Researcher: This site on a Yersiniaceae N-acetyltransferase mixes greasy and aromatic side chains with acids and bases. How does a 66-residue minibinder cover the first kind while accommodating the second?

The target is: MGRLFFGGSPLFTAPTAKPRDNPGRGTPQWAFTPRSQAMLRKMSEPEFAPWAQLFLADYAEDLRANYGFDALRAQAEAQQALQAVLPHGVETERQVLLVIESRHEVVGYLWYQRNEANAFIMDFLVLPPFRGAGHGRRALAELEAALAGEGIHELRLRVAADNPRARQLYEACDFQVTGYNMNKRF

The starting binder is: MKELLESLLDNYDFFALVAKSGKAYIGSDGKFFESKSSKEVDIDDVVEEALKEEFKVPFFNAKYRY

A model of the two together, with the target as the first chain:
């Protein structure tokens, strides 16, 4: 009848480091770090197709490697799934596609679904040349601040069991495991 | 059927139901939404459609890159 669709690719990002807590007013870096150091921006329509190709390649490979699909079926299933979730691309309601930028370069992508009282991370990617530099941790911190400003204080995601590095990074960012889905073949 | 869809809502924060016809629903936050309109729909309406044609639940087992 149906198959489960799980969203969200976790990020390898190290735990959110606390900003140095300089208690005095007039700490210049904090007072002047607003918009000009923002990492997150909305994905533009021309950026959707290149991003979708990256996403579909990863998703199709996961279907092939972990669910036994042949390559052609995996690609077709991935395309159908993405179309169902993003029928209007970057303009799809409740789906927020963001680009992560640092120093005027695209360093990654962050896609989340906005619900009434929470957000669910659908995909989170730091591009290979930019990994290991804390970009994902900073992007998550910026997302949390933006969501809090909109009255949303819960961020959810799913991490695959075969990705312990991502799980460890999210646990270090104060995500808590809320349950396990298990199967047994016999 | 209804019990299966209720179980999916209880056990998953996000899933999609996709038919070959292109009809699709998003299950999230205990609710169903029609894909193209993003309108919330009653589970009984989803059950009715799932009895008319086969729906798949695509897997999102996204790769993680650091």

Modeller: Each step tests substitutions against the baseline, the best design so far. All structures and binding effects come from computation, not measurement.

Researcher: What does F14L+F59Y do?

Modeller: Binder Phe14, on the first strand, contacts target Val85, Gln113, Phe120 and Met122. The binder's loop residue Phe59 meets target Tyr67 and makes a backbone hydrogen bond to target Tyr59. Computed binding goes down sharply. No reliable pose emerges, and neither substitution can be singled out.

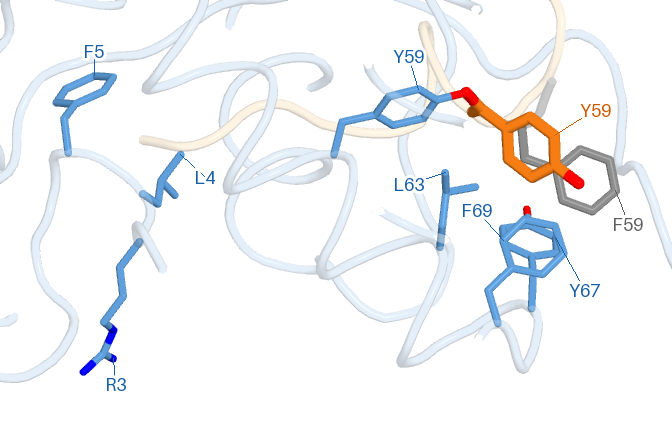
F59Y near target Tyr59 and Tyr67, with the old side chain gray, the new one orange and target residues blue. Only one of the repeated predictions is pictured each time, with dashes for its possible hydrogen bonds; the text goes by what most predictions agree on, which may be fewer bonds.

Researcher: And F33D+N61R?

Modeller: On the binder, strand residue Phe33 lies against target Arg94, and loop residue Asn61 hydrogen-bonds to target Asp62. The predicted effect is strongly negative, with no dependable pose to explain it.

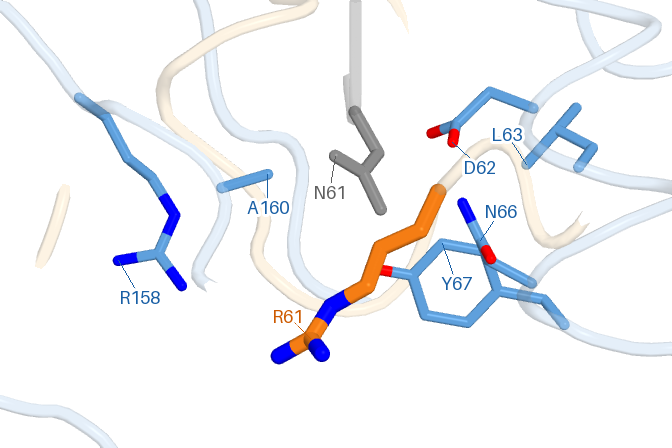
N61R, laid onto the earlier pose, near target Asp62 and Arg158.

Researcher: What about A50Q+F59L?

Modeller: The binder's helical Ala50 has no steady target contact, while its Phe59 meets target Tyr59 and Tyr67. Computed binding falls steeply. The binder's placement is uncertain, so the cause stays open.

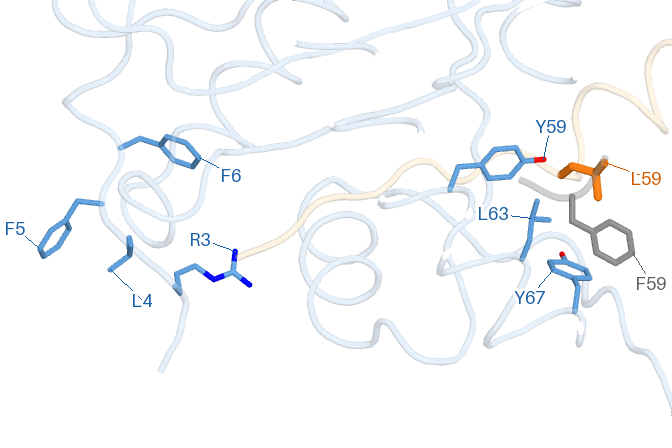
F59L near target Tyr59, Leu63 and Tyr67.

Researcher: How does F59V+Y64R fare?

Modeller: This replaces the same Phe59, plus the binder's loop residue Tyr64, which rests on target Ala166. Computed binding is about level. Val59 grazes target Gly7 and Tyr59, and Arg64 bonds backbone to backbone with target Phe124. A ring at 59 seems dispensable, at least in this pairing.

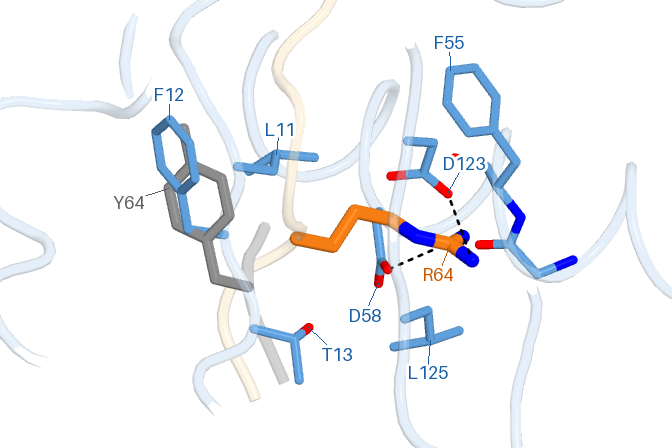
Y64R near target Phe55, Asp58 and Asp123.

Researcher: And F14I+Y64Q?

Modeller: Binder Phe14 covers the target patch around Phe120 and Met122, and binder Tyr64 touches target Ala166. The predicted effect is roughly neutral. In a shifted pose, Ile14 retains target Met122 and Gln64 has no steady partner. Isoleucine may preserve enough nonpolar contact.

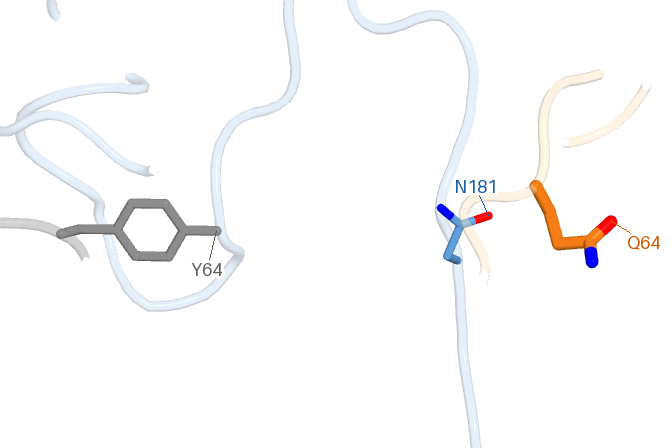
Y64Q near target Asn181, with the old binder laid onto the new pose.

Researcher: What happens with F14Y+A16K?

Modeller: Both lie on the binder's first strand, where Phe14 presses against target Val85 and Ala16 only brushes it. Computed binding goes far down, and no trustworthy pose remains. A hydroxyl or a charge may be costly beside this greasy patch.

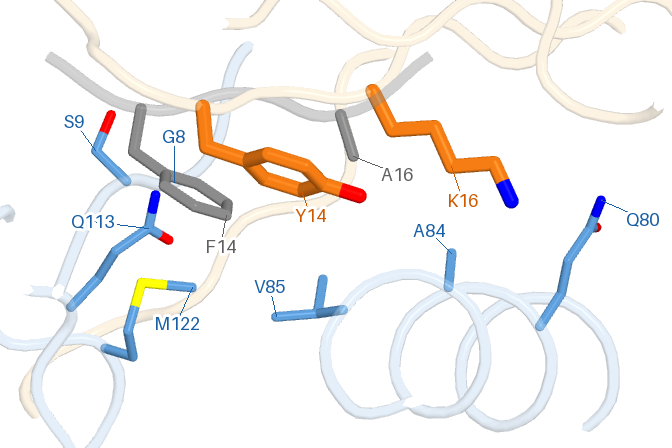
F14Y+A16K near target Val85, Gln113 and Met122.

Researcher: What about N61D+Y66Q?

Modeller: In the binder's tail, Asn61 hydrogen-bonds to target Asp62, while Tyr66 contacts target Arg165 and bonds through its backbone to target Arg131. The predicted effect is positive, and both substitutions enter the baseline. The pose shifts: Asp61 forms a salt bridge with target Arg158 and touches target Ala160, and Gln66 lies against Arg131. Binder Asp13, Phe59 and Ala62 gain packing with target Arg156, Arg158 and Leu157, respectively. The new charge pair plausibly seats the tail, though its share is not isolated.

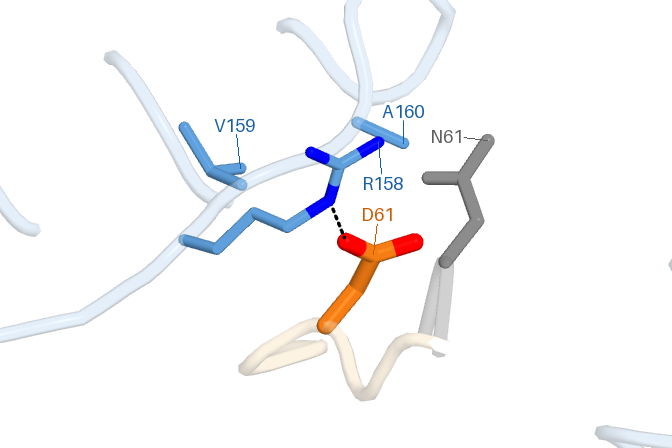
N61D near target Arg158, Val159 and Ala160, with the old binder laid onto the new pose.

Researcher: And L4E+F33I?

Modeller: The binder's helical Leu4 grazes the target's own Leu4, and binder Phe33 rests on target Arg94. Computed binding goes up, so both are kept. Glu4 has no steady contact, Ile33 only skims Arg94, and binder Ser28 loses its hydrogen bond to target Asn115. These contacts do not explain the gain.

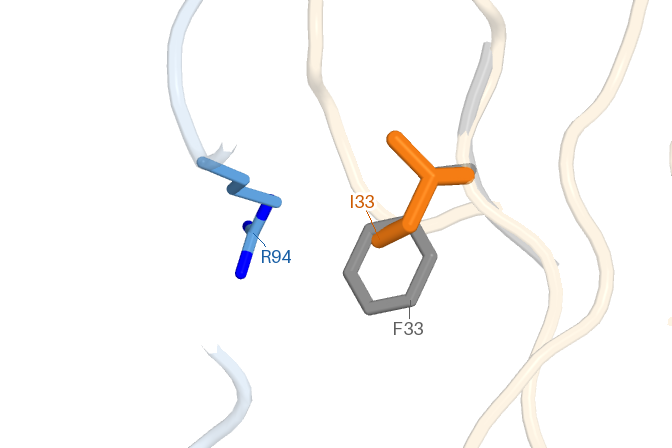
F33I beside target Arg94.

Researcher: What does F14E+A19G do?

Modeller: Binder Phe14 occupies its largely nonpolar patch, and Ala19, on the same strand, brushes target Gln80. The predicted effect is very negative. Glu14 keeps target Phe120 and Met122 but loses Val85 and Gln113, while Gly19 makes a backbone hydrogen bond to Gln80. New salt bridges, from binder Asp29 and Glu54 to target Arg156 and Arg3, do not compensate. Burying a carboxylate is probably costly, and glycine may loosen the strand.

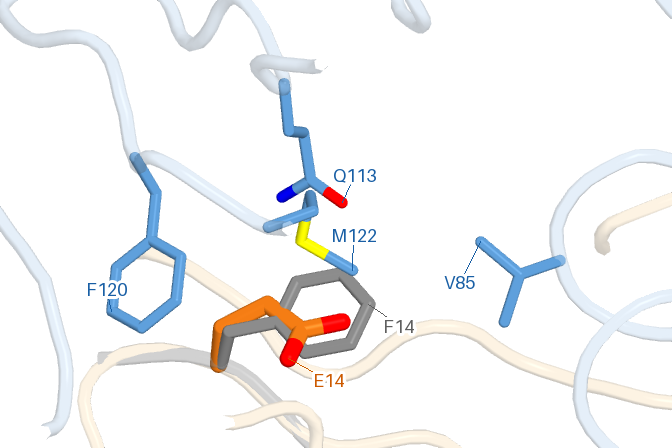
F14E among target Val85, Gln113, Phe120 and Met122.

Researcher: How about A62Y+R65W?

Modeller: In the binder's tail, Ala62 nestles against target Leu157 and Tyr170 and shares a backbone hydrogen bond with target Arg158. Binder Arg65 pairs with target Asp58. Computed binding goes down. The pose moves, leaving Tyr62 skimming Arg158 and Trp65 without a steady partner. Some contacts appear elsewhere, but binder Phe59, Phe60 and Asp61 lose packing with target Arg158, Trp111 and Ala160. Crowding at 62 or the lost salt bridge could be responsible.

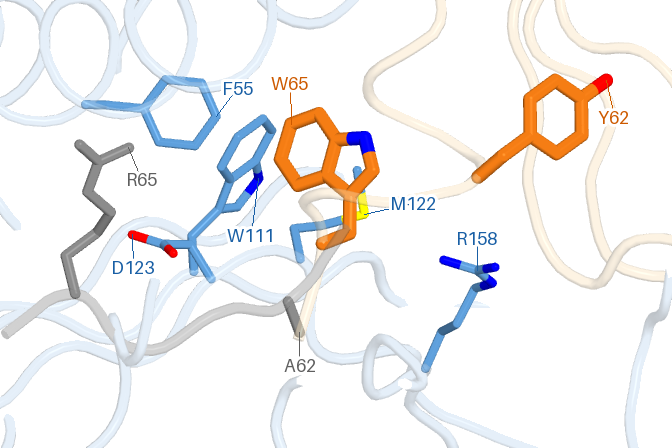
A62Y+R65W near target Phe55, Trp111 and Arg158, with the old binder laid onto the new pose.

Researcher: And N11M+K52G?

Modeller: Both sit in binder helices: Asn11 lightly touches target Asn181, and Lys52 has no steady target contact. Computed binding drops heavily, without a reliable pose. Glycine might destabilize its helix, but no contacts establish that.

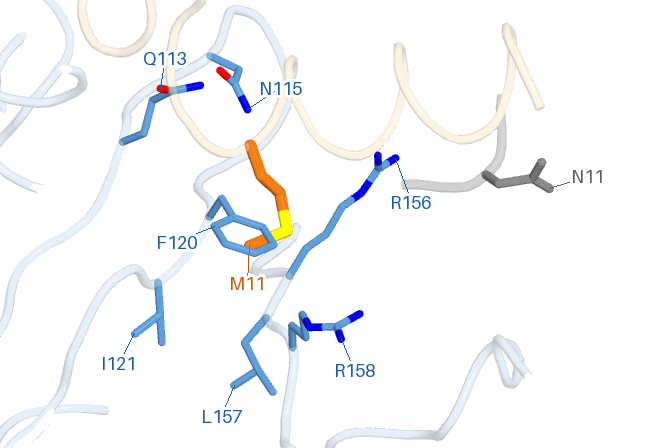
N11M, laid onto the earlier pose, near target Phe120 and Arg156.

Researcher: What comes of F14G+K36R?

Modeller: Binder Phe14 spans target Val85, Gln113, Phe120 and Met122, and the binder's loop residue Lys36 bonds through its backbone to target His88. The predicted effect is large and negative. In a shifted pose, Arg36 keeps that bond and adds target Pro87, but Gly14 scarcely reaches Phe120 and Met122. Other contacts are both gained and lost. Removing the ring likely leaves the patch poorly covered.

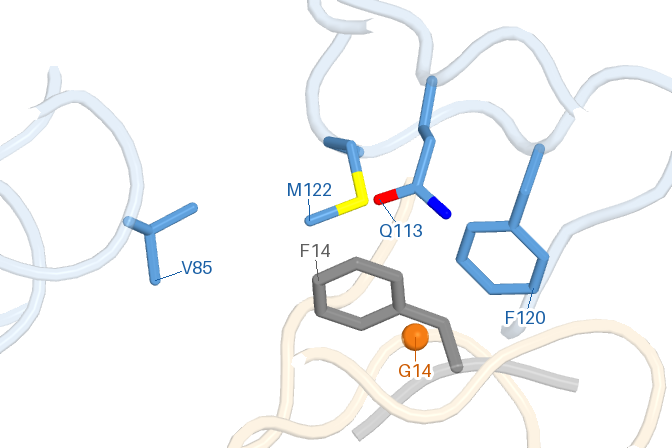
F14G among target Val85, Gln113, Phe120 and Met122.

Researcher: And L51V+A62G?

Modeller: The binder's helical Leu51 has no steady target contact, whereas its Ala62 fits against target Leu157 and Tyr170. The predicted effect is negative. Val51 still lacks a partner, Gly62 merely grazes target Arg158 and Val159, and binder Asp61 loses target Ala160. Together with the tyrosine variant, this suggests that a methyl group suits the space.

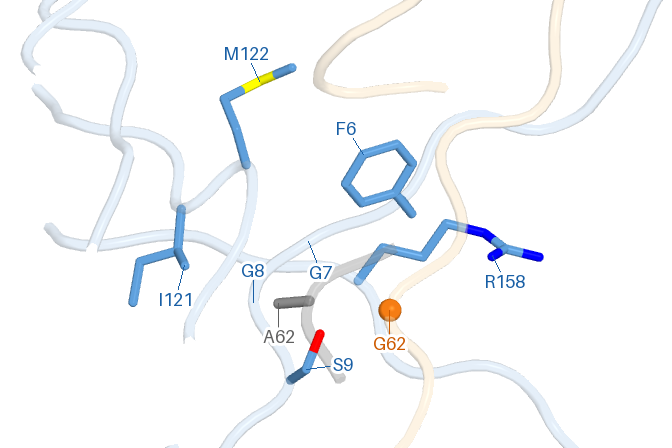
A62G near target Ile121, Met122 and Arg158.

Researcher: What about A16Q+Q66T?

Modeller: Binder Ala16 brushes target Val85, and the binder's terminal Gln66 brushes target Arg131 and Arg165. Computed binding goes down greatly, leaving no credible pose. Both larger, polar replacements at 16 accompany steep losses, hinting at limited room, though neither comes alone.

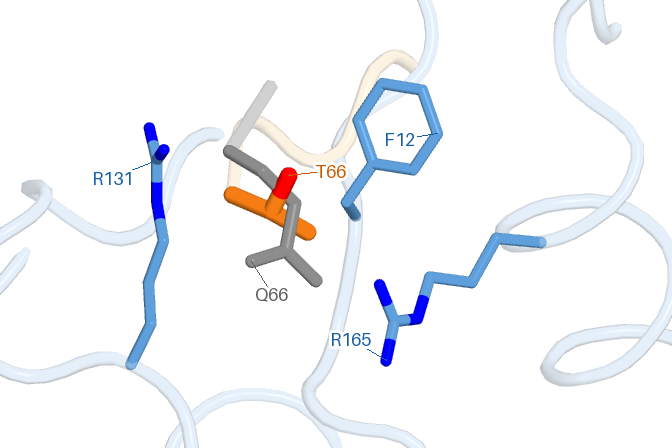
Q66T near target Phe12, Arg131 and Arg165.

Researcher: How does K20L+S35M fare?

Modeller: In binder loops, Lys20 grazes target Gln80 and Ser35 hydrogen-bonds to the backbone of target Ala84. A strongly negative effect is predicted. Leu20 still grazes Gln80, Met35 lies against target Val85 and Pro87, and binder Tyr64 gains a bond to the backbone of target Gly136. The added packing may be a poor trade for serine's hydrogen bond.

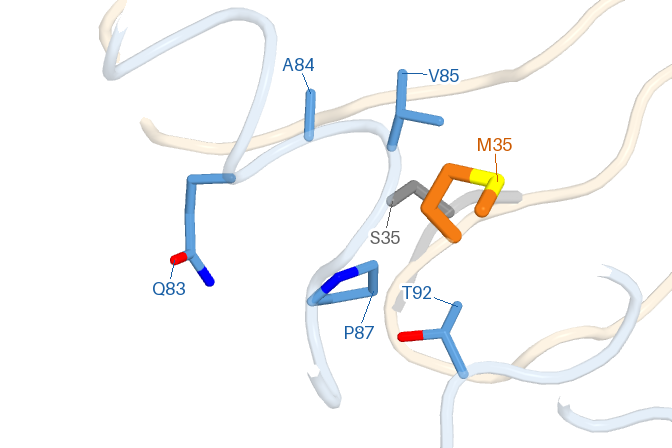
S35M near target Ala84, Val85 and Pro87.

Researcher: And L5F+P58A?

Modeller: The binder's helical Leu5 has no steady target contact, and its strand residue Pro58 sits on target Ala81. Computed binding goes up, and the pair joins the baseline. Binder Phe5 also lacks a partner, while Ala58 lightly touches target Tyr59 and Ala81. The contacts offer no explanation, though the binder's internal packing or backbone freedom might.

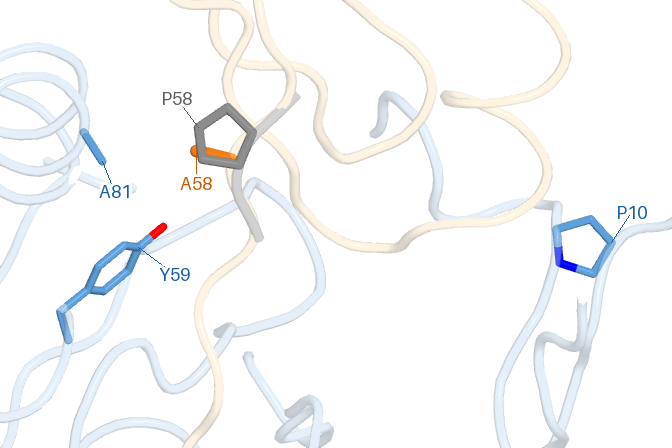
P58A near target Pro10, Tyr59 and Ala81.

Researcher: What does K20R+I33E do?

Modeller: Binder Lys20 and Ile33 just reach target Gln80 and Arg94, respectively. Computed binding is essentially unchanged, so the baseline stays. Arg20 makes a backbone hydrogen bond to Gln80, and Glu33 forms a salt bridge with Arg94. However, binder Lys63 loses its bond to the backbone of target Asp58, and binder Arg65 leaves target Leu125. The gains and losses may cancel.

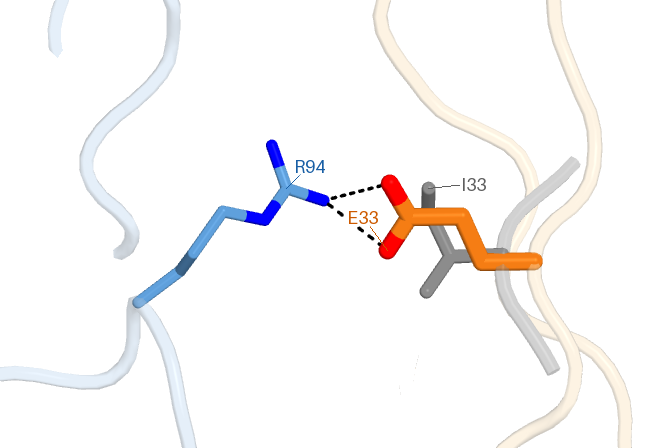
I33E beside target Arg94.

Researcher: Which design is best overall?

Modeller: The one carrying L4E+L5F+F33I+P58A+N61D+Y66Q. Its computed binding is far above the starting binder's, and its interface is confidently predicted.

Its sequence is: MKEEFESLLDNYDFFALVAKSGKAYIGSDGKFIESKSSKEVDIDDVVEEALKEEFKVAFFDAKYRQ

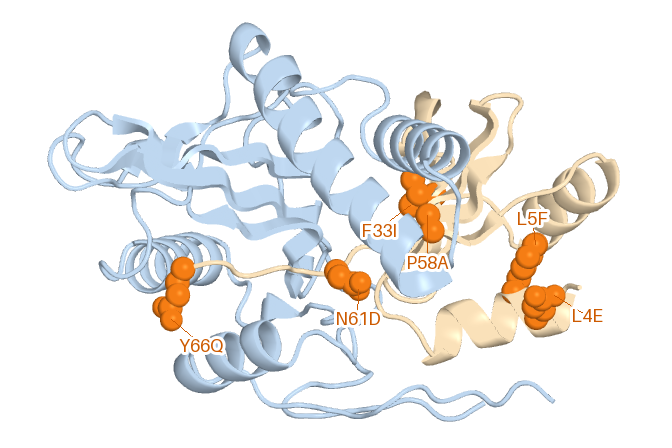
The final complex, with the target pale blue, the binder pale orange and side chains that differ from the start as orange spheres.

Researcher: So what does this target want from a binder?

Modeller: The predictions favor a nonpolar center with well-placed polar partners, although paired substitutions make each assignment an inference. Binder Phe14 covers target Val85, Phe120 and Met122. Isoleucine is tolerated there in one pairing, but the leucine variant fares badly, so greasiness guarantees nothing. Binder Phe60, never varied, sets another ring against target Phe55, Tyr59 and Trp111.

In the binder's tail, the predictions favor an acid at 61 for target Arg158, alanine at 62 against target Leu157 and Tyr170, and bases at 63 and 65 for target Asp58. Binder Tyr64 ends up against target Phe124, Leu169 and Tyr170, though it appears replaceable in the starting design. Elsewhere they favor a small residue at binder position 16 and serine at 35 for the backbone of target Ala84.

They argue against polar groups or glycine at 14, long polar side chains at 16, bulk or glycine at 62, and assuming that an extra salt bridge must raise computed binding.